Mutating a minibinder against a bacterial DUF1273 protein

The target was a bacterial DUF1273 domain-containing protein, possibly just one domain of it. Its site ran across strands and neighbouring loops, where many acidic side chains lay alongside a few basic and hydrophobic ones.

Target sequence: MNIFSVSFFGHRQIDNPLHIESQLEEIISSLLKREEYIEFLVGRDGEFDQLVSSTIRRCKRRIRDDNSALIWVMPYPTAEFRDNEDSFRDYYDEIEICEQAATTHYKSAFQIRNRVMVDRSDLVILYVEHPSGGAYQTFGYVQKSGKKFINLAAEE

Starting 88-residue minibinder: MSIEERLIEAVEEVFAAAEEGGDRERLRRALENVLSLRPEFEAAGRSSLAESIFINAGYVLSIVDSKRMARKLDRFRRIYERWLAGRR

Folding the sequences together gives this model.
């Protein structure tokens, strides 16, 4: 069985969610129709991450929900996760704690989680239009690693 | 016994193997046995009716030695139960 893994990284705030959602929907729908099995690797760090997750869920309901998993990869468990665990496990198909991130200093944990997600992926989808922040740092890692990517901020 | 009834028996053995002390070799053989039925479904022109079962059994088998396996096996059970209900 061929498993196609894709990860998503973008800014914590996004200004044009309808356009970004349309771009995401096209890519996600194509993957669901084309690939044998997809792992969608996501964070929950801001507006882009939440838009990605909601778009994946909607596409799975519309196209098919049995050849993919929406996987929330967190750097460590938080109070929000513990307080709402049942709701999150209903929302995401799987929840993973990145072991490498969980055993490091908390200041590095998000970047380590991101790099583990990138290394695991066959494709990285980004929304990076500003040269700052965590998503920008992750984009730099993606470019240096030679990993295949699409930056939605560069698409027209 | 129909090919569908044979598939049901094979999938039930997967869950039995998981419950009886977690024998990884028994679980792996059970998953391989599920997948071994796929050519018979293809030959009968019924491949699409059980596609979700074969895809997800294949995924569980690909990670059978991983600590992620238990959660994916739980999801496989839910997919199977939905498939079983839809046959009626």
């Amino acid at each position: 069985m061929n498993i196609f893994s894709v990860s998503f990284f973008g800014h914590r705030q996004i200004d044009n969610p309808l356009h970004i959602e349309s771009q995401l929907e096209e890519i996600i729908s194509s993957l669901l129709k084309r690939e044998e099995y997809i792992e969608f690797l996501v964070g929950r760090d801001g507006e882009f991450d939440q838009l990605v997750s909601s778009t994946i869920r909607r596409c799975k309901r519309r196209i098919r929900d049995d050849n993919s998993a929406l996987i929330w990869v967190m750097p460590y468990p938080t109070a929000e996760f513990r307080d709402n665990e049942d709701s999150f496990r209903d929302y995401y198909d799987e929840i993973e704690i990145c072991e490498q991130a969980a055993t490091t200093h908390y200041k590095s944990a998000f970047q380590i989680r991101n790099r583990v997600m990138v290394d695991r992926s066959d494709l990285v989808i980004l929304y990076v239009e500003h040269p700052s922040g965590g998503a920008y740092q992750t984009f730099g890692y993606v470019q240096k690693s030679g990993k295949k990517f699409i930056n939605l901020a560069a698409e027209e | 016994m129909s090919i569908e009834e044979r598939l049901i028996e094979a999938v039930e053995e997967v869950f039995a193997a998981a419950e009886e002390g977690g024998d990884r070799e028994r679980l792996r053989r059970a998953l391989e046995n599920v997948l071994s039925l796929r050519p018979e479904f293809e030959a009968a022109g019924r491949s699409s009716l059980a596609e979700s079962i074969f895809i997800n059994a294949g995924y569980v088998l690909s990670i059978v030695d991983s600590k992620r396996m238990a959660r994916k096996l739980d999801r496989f059970r839910r997919i199977y139960e939905r498939w079983l209900a839809g046959r009626r």

The binder met the site with helices 3 and 4 and the loop between them. All structures and binding outcomes here were computed, and none came from an assay. Each mutant was built on the current lead, initially the starting design, and compared with it. Mutated residues always belonged to the binder.

1. Glutamate went in place of Arg68, a loop residue that formed salt bridges with target Glu39 and Glu96 while lying near target Arg120. Following this mutation, predicted binding was essentially unaltered, and the lead stayed. Glu68 lost both bridges and faced the like charge of Glu96. Relief from repulsion by Arg120 may have offset the cost.

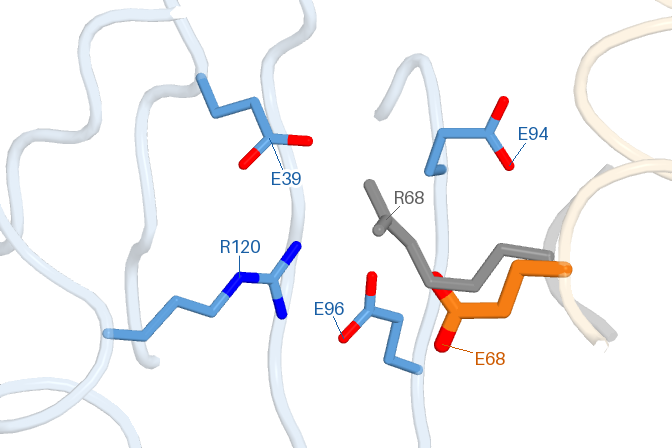
Glutamate (orange) in place of binder Arg68 (gray), with target Glu39, Glu94, Glu96 and Arg120 in blue. These views use one predicted model apiece and draw its polar contacts as dashes; the text goes by what most predictions agree on, which may be fewer bonds.

2. This mutant had lysine in place of Ser52, which rested against target Asp66 from helix 3. For this mutation, predicted binding was lower, so serine stayed. No reliable bound arrangement emerged, leaving it unclear why a positive charge beside an aspartate did not help in this background.

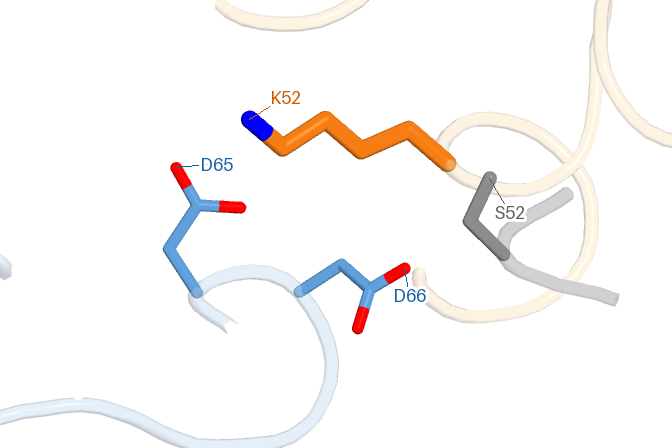
Lysine in place of binder Ser52, with target Asp65 and Asp66.

3. Glutamate was put in place of Lys67, a loop residue salt-bridged to target Glu99. The variant showed about the same modelled binding and was not kept. An attractive pair had become two neighbouring negative charges, so this bridge probably contributed little, as is common for charges exposed to water.

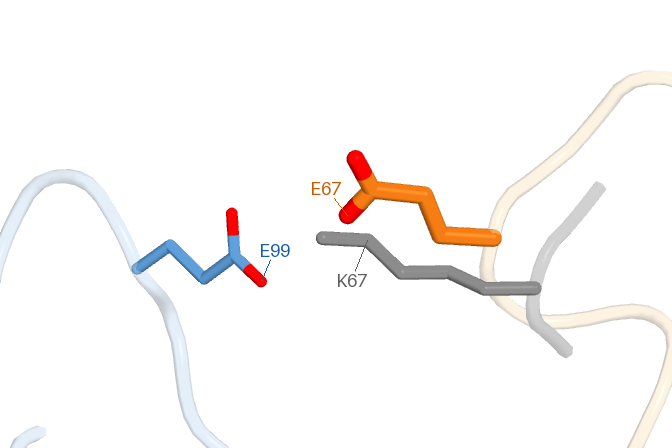
Glutamate in place of binder Lys67, with target Glu99.

4. Aspartate in place of Glu51 came with proline in place of Arg71. Glu51, in helix 3, had paired with target Arg64, and Arg71, in helix 4, had sat near target Arg89. Following these mutations, computed binding hardly moved, and neither was kept. Asp51 preserved the salt bridge, Pro71 made no lasting contact, and binder Ser52 gained a hydrogen bond to target Asp66. Proline was perhaps tolerated because it sat near the start of its helix.

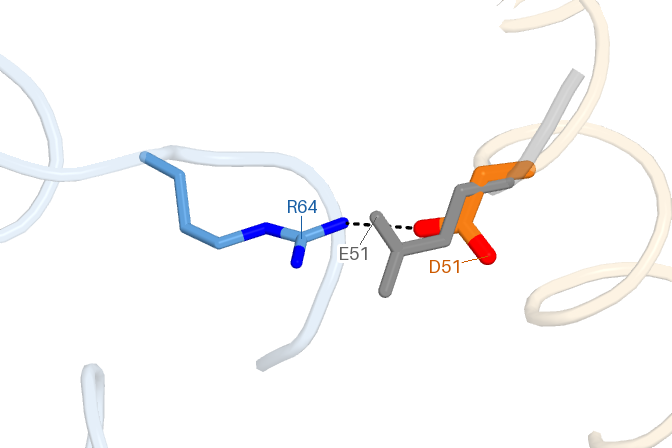
Aspartate in place of binder Glu51, with target Arg64.

5. Leucine went in place of Gly58, a helix 3 residue that only grazed target Met1. For this mutant, expected binding was lower, and glycine remained. The complex could not be modelled with confidence, but there may have been too little room for a large, branched side chain.

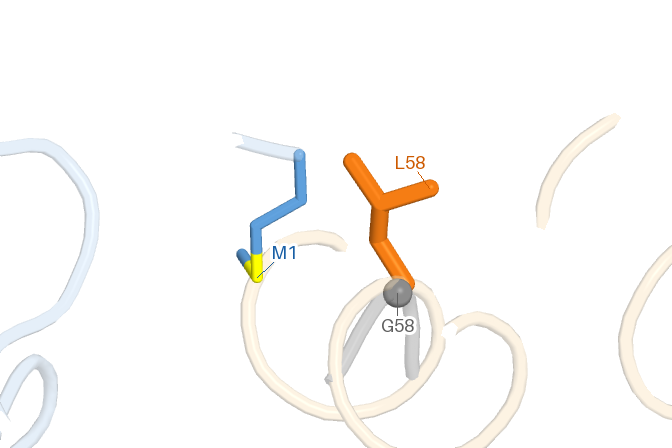
Leucine in place of binder Gly58, with target Met1.

6. This mutant combined alanine in place of Gly58, phenylalanine in place of Tyr59, and lysines in place of Arg68 and Arg75. Gly58 and Arg68 had the contacts described above. Tyr59, in helix 3, had packed against target Met1, Ile3 and Tyr37 and hydrogen-bonded to Glu39. Arg75, in helix 4, had touched target Asp93 and hydrogen-bonded to Tyr37 and the backbone of Asp65 and Ser68. The variant showed greatly reduced predicted binding and was dropped. It had no dependable pose. Lysine cannot reproduce arginine's spread of hydrogen bonds, which made position 75 a suspect, although no mutation was isolated.

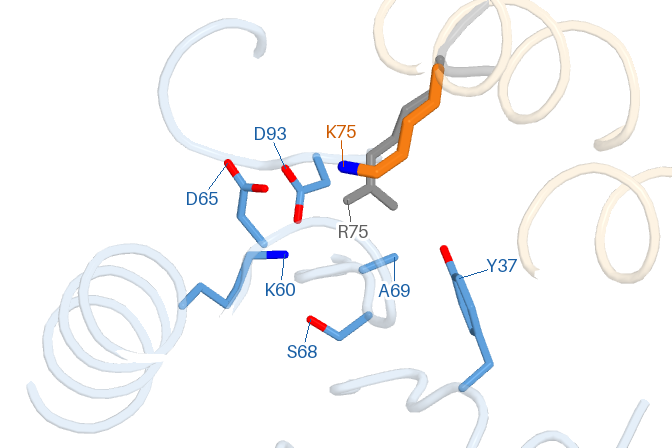
Lysine in place of binder Arg75, overlaid on the earlier pose, with target Tyr37, Asp65, Ser68 and Asp93.

7. Tyrosine was tried in place of Ser52, the small residue against target Asp66. Following this mutation, predicted binding fell sharply, and the lead was retained. The binder's placement was uncertain, though a rigid ring may have been hard to fit against that target loop.

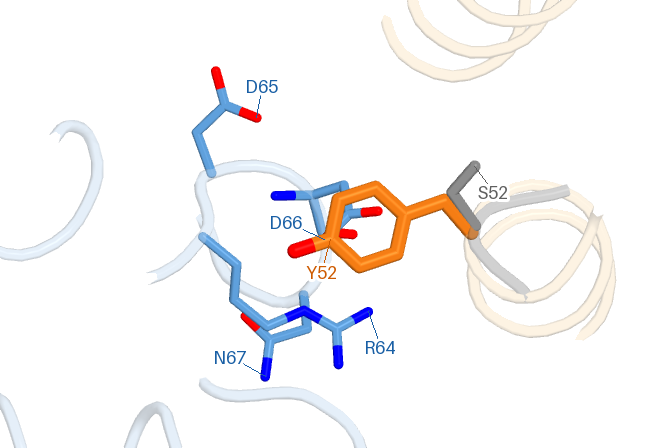
Tyrosine in place of binder Ser52, overlaid on the earlier pose, with target Arg64, Asp65, Asp66 and Asn67.

8. Glutamate went in place of Arg71, which lay near the like charge of target Arg89. For this reversal, computed binding was steady, and it was not adopted. Glu71 formed a salt bridge with Arg89, and binder Ser52 hydrogen-bonded to target Asp66. Charge pairing at position 71 apparently mattered little.

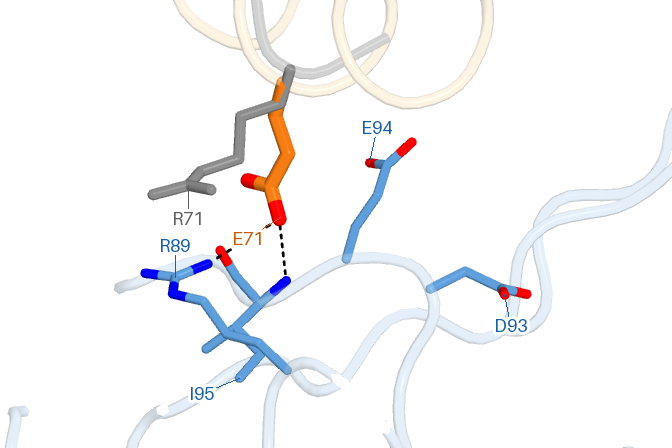
Glutamate in place of binder Arg71, with target Arg89, Asp93, Glu94 and Ile95.

9. This mutant carried leucine in place of Tyr59, whose ring covered target Met1, Ile3 and Tyr37 and whose hydroxyl reached Glu39. The variant showed improved predicted binding and became the current lead. Leucine kept the hydrophobic packing without the hydrogen bond, suggesting that packing was the more important job. Binder Lys72 now paired with target Glu39 and binder Ser52 hydrogen-bonded to target Asp66, while binder Ile55 lost its packing on target Met1.

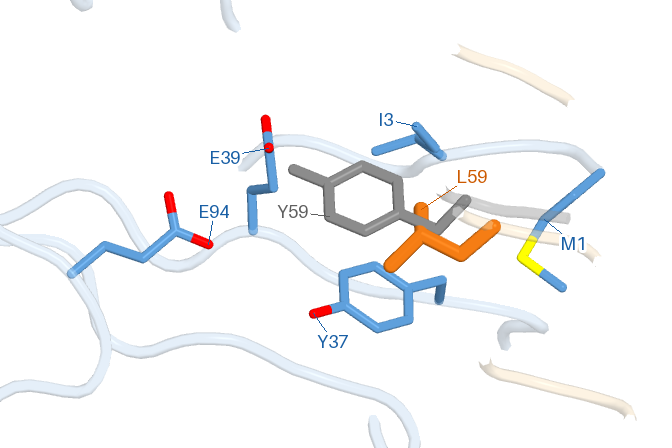
Leucine in place of binder Tyr59, with target Met1, Ile3, Tyr37 and Glu39.

10. Lysine was put in place of Ile63, a helix 3 residue in marginal contact with target Ile3. Following this mutation, modelled binding was much reduced, so isoleucine stayed. There was no trustworthy pose to inspect. Possibly a charge was poorly accommodated near the nonpolar contact between binder Leu59 and the target.

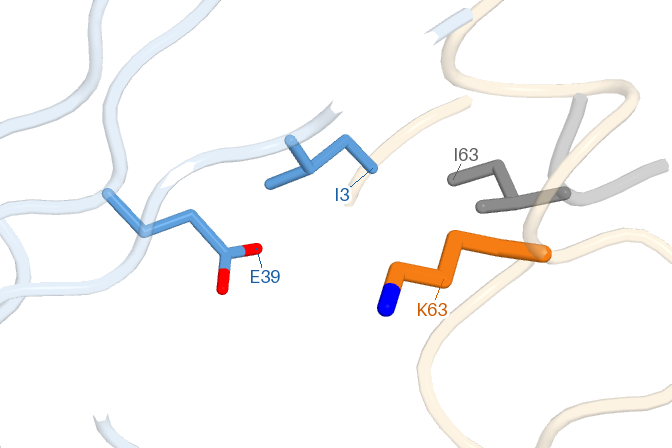
Lysine in place of binder Ile63, with target Ile3 and Glu39.

11. Leucine in place of Phe15, in helix 1 and without steady target contact, accompanied serine in place of Glu51, the partner of target Arg64. For this pair, predicted binding was higher, and both entered the current lead. Ser51 hydrogen-bonded to target Asp66, while Leu15 stayed off the interface. Binder Ile55, Ser62 and Arg75 gained packing against target Asp66, Met1 and Ala69, respectively, and binder Ser52 and Asn56 lost their hold on Asp66. Helix 3 seemed to have resettled, which either mutation could have caused.

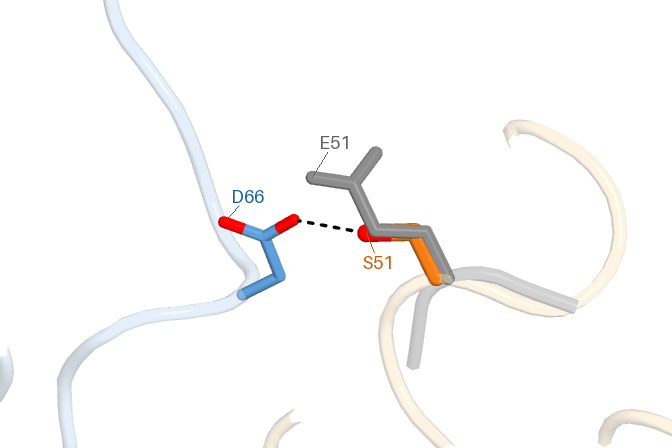
Serine in place of binder Glu51, with target Asp66 and the old binder overlaid on the new pose.

12. Lysine in place of Ile63 was tried on this new lead, where the isoleucine still only brushed target Ile3. The variant showed far weaker predicted binding and was discarded. Again no convincing complex emerged, so the mutations at 15 and 51 had apparently done nothing to accommodate this lysine.

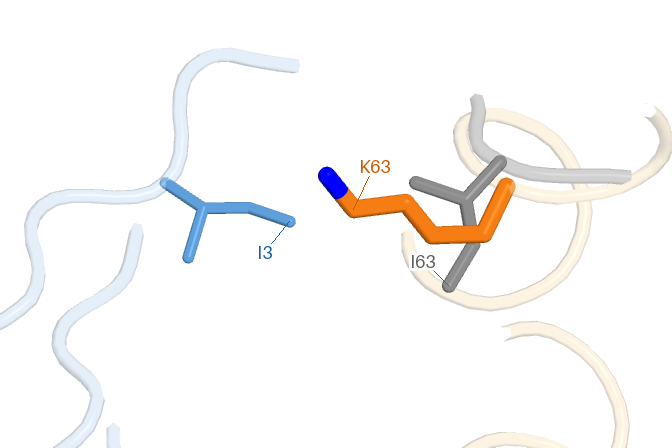
Lysine in place of binder Ile63, overlaid on the earlier pose, with target Ile3.

13. Lysine in place of Ser52 was also revisited, with the serine now only skimming target Asp66. Following this mutation, predicted binding was enhanced, and the mutant became the current lead. Lys52 lay along target Asp65 and Asp66 and formed a salt bridge with Asp65. Since the same mutation had hurt the starting design, the intervening changes, perhaps the neighbouring Ser51, likely let it fit against this acidic loop.

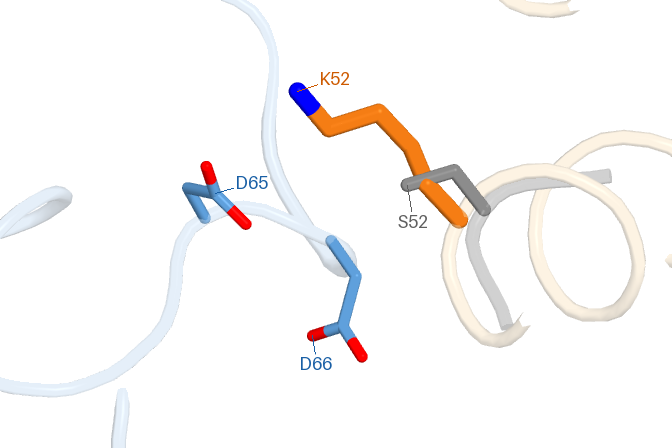
Lysine in place of binder Ser52, with target Asp65 and Asp66.

14. Tyrosine went in place of Arg75. Although near target Lys60, the arginine had hydrogen-bonded to target Tyr37 and the Ser68 backbone, packed against Ala69, Asp93 and Glu94, and salt-bridged to Asp93. For this mutant, computed binding was far lower, and arginine stayed. No pose was well defined, but a neutral ring presumably could not replace that network of polar contacts.

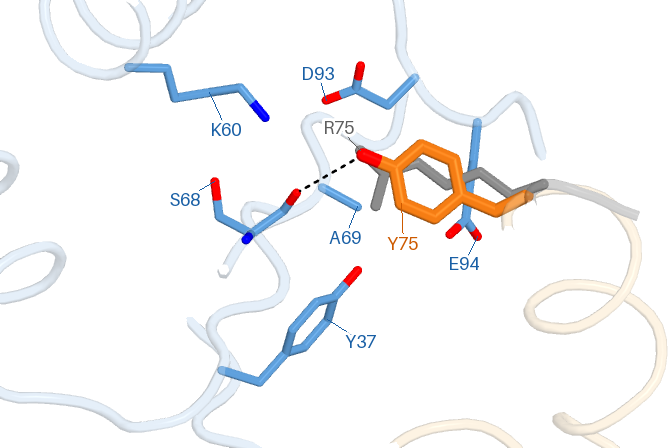
Tyrosine in place of binder Arg75, with target Tyr37, Ser68, Ala69, Asp93 and Glu94.

15. This mutant had alanine in place of Gly58, tyrosine in place of Leu59, lysine in place of Ile63 and proline in place of Arg71. Gly58 and Ile63 had flanked Leu59 on the target's Met1, Ile3 and Tyr37 patch, and Arg71 had come to pair with target Glu96. The variant showed improved modelled binding, and all four joined the current lead. Ala58 packed against target Met1, Tyr59 covered the patch and hydrogen-bonded to target Glu39, and Lys63 salt-bridged to that same glutamate. Pro71 made only glancing contact. Binder Arg68 and Lys72 both released Glu39, with Arg68 taking over Glu96. Tyr59 may have helped seat a lysine that had twice fared badly beside Leu59, but the credit belonged to the set.

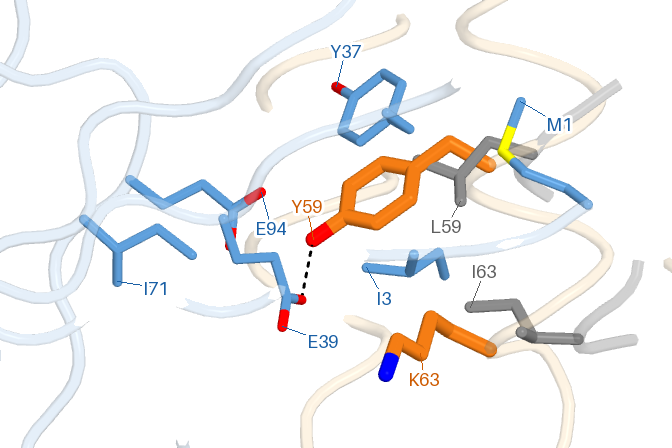
Tyrosine in place of binder Leu59 and lysine in place of Ile63, with target Met1, Ile3, Tyr37 and Glu39.

16. Phenylalanine in place of Leu15 was combined with leucine in place of Ile55, tyrosine in place of Asn56 and glutamine in place of Trp83. In helix 3, Ile55 had packed against target Tyr37 and Asp66, and Asn56 had hydrogen-bonded to Tyr37 and the Asp66 backbone. Leu15 and Trp83, the latter in helix 4, had no stable target contacts. Following these mutations, predicted binding dropped steeply, and none was kept. Leu55 touched target Met1, Asp66 and Asn67, while Tyr56 leaned on target Tyr37 and hydrogen-bonded to Glu94. Binder Ser51 lost its bond to Asp66, and binder Arg75 its packing against Glu94. Losing hydrogen bonds to the target loop could have been responsible, as could a disturbed binder fold.

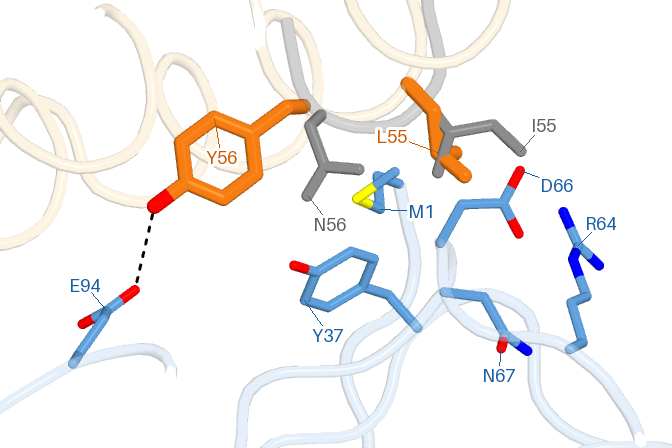
Leucine in place of binder Ile55 and tyrosine in place of Asn56, with target Met1, Tyr37, Asp66, Asn67 and Glu94.

17. Helix 1 received leucine in place of binder Ile3 and serine in place of Ile8, while helix 3 received alanine in place of Ser47 and glutamate in place of Leu49. None of the old residues had touched the target consistently. For this set, expected binding was higher, making it the current lead. The new residues also stayed off the interface, and the only gain was binder Pro71 packing against target Glu94. The contacts did little to explain the result.

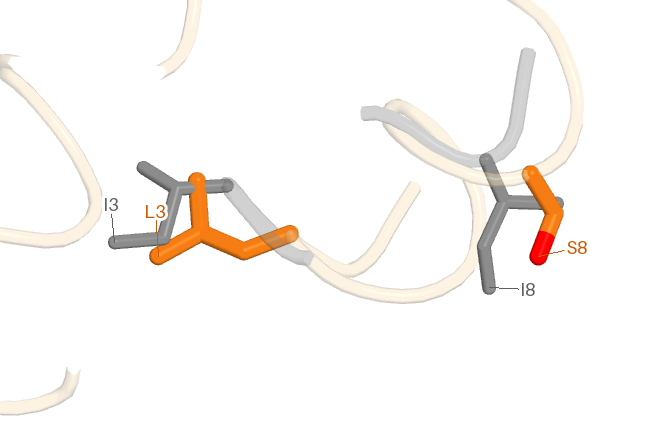
Leucine in place of binder Ile3 and serine in place of Ile8, with no target residue near enough to draw.

18. Valine in place of Ala17, off the interface in helix 1, came with glutamate in place of Asp74, which just reached target Arg89 from helix 4. The variant showed practically unchanged predicted binding and was not kept. Val17 made no steady contact, the longer Glu74 salt-bridged to Arg89, and binder Lys52 gained a hydrogen bond to the target's Asp65 backbone. As in mutant 8, pairing with Arg89 seemed to add little.

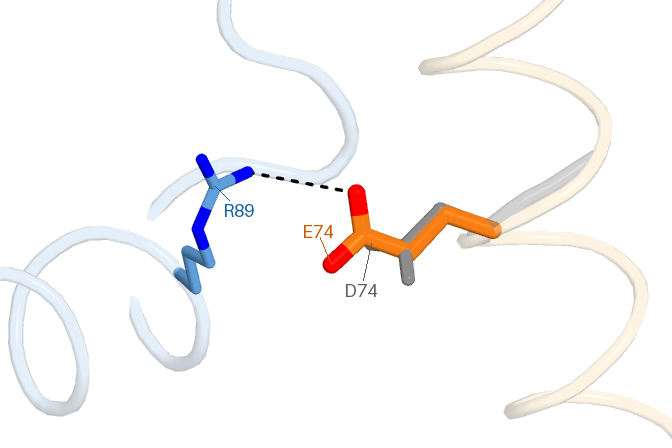
Glutamate in place of binder Asp74, with target Arg89.

The best design was mutant 17, which accumulated the changes from mutants 9, 11, 13, 15 and 17, with position 59 returning to tyrosine along the way. It was predicted to bind far better than the start, and its interface was modelled with confidence.

Final sequence: MSLEERLSEAVEEVLAAAEEGGDRERLRRALENVLSLRPEFEAAGRASEASKIFINAAYVLSKVDSKRMAPKLDRFRRIYERWLAGRR

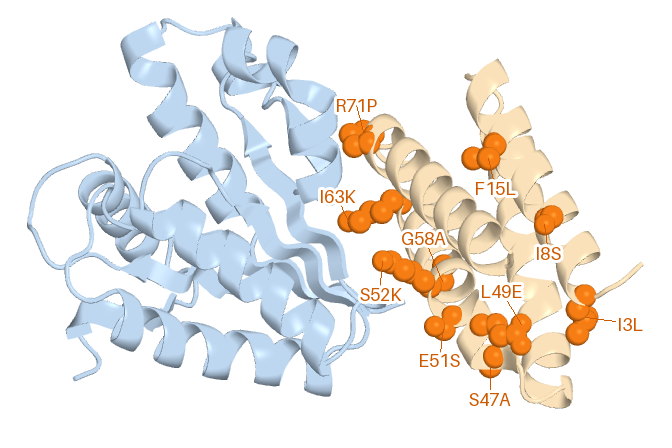
The whole final complex, with the target pale blue, the binder pale orange and side chains that differ from the start as orange spheres.

Overall, the predictions favored arginine at binder position 75, reaching target Tyr37, Asp93 and the Ser68 backbone, and leucine or tyrosine at 59 to cover target Met1, Ile3 and Tyr37. Along the target's Asp65 and Asp66 loop, they favored a small hydrogen-bonding serine at 51, isoleucine at 55 for packing and asparagine at 56 for hydrogen bonds. Positive charge suited this acidic site only in context: binder Lys52 helped once Leu15, Ser51 and Leu59 were present, and Lys63 was accepted only alongside Ala58, Tyr59 and Pro71.

Binder Arg68 and Lys72 paired with target Glu96 and Glu94, although reversing the charge at 67, 68 or 71 made little predicted difference, as did new bridges to target Arg89. The predictions argued against leucine at 58, tyrosine at 52, lysine at 63 on its own and replacing Arg75, and, less certainly, against disturbing Ile55 and Asn56.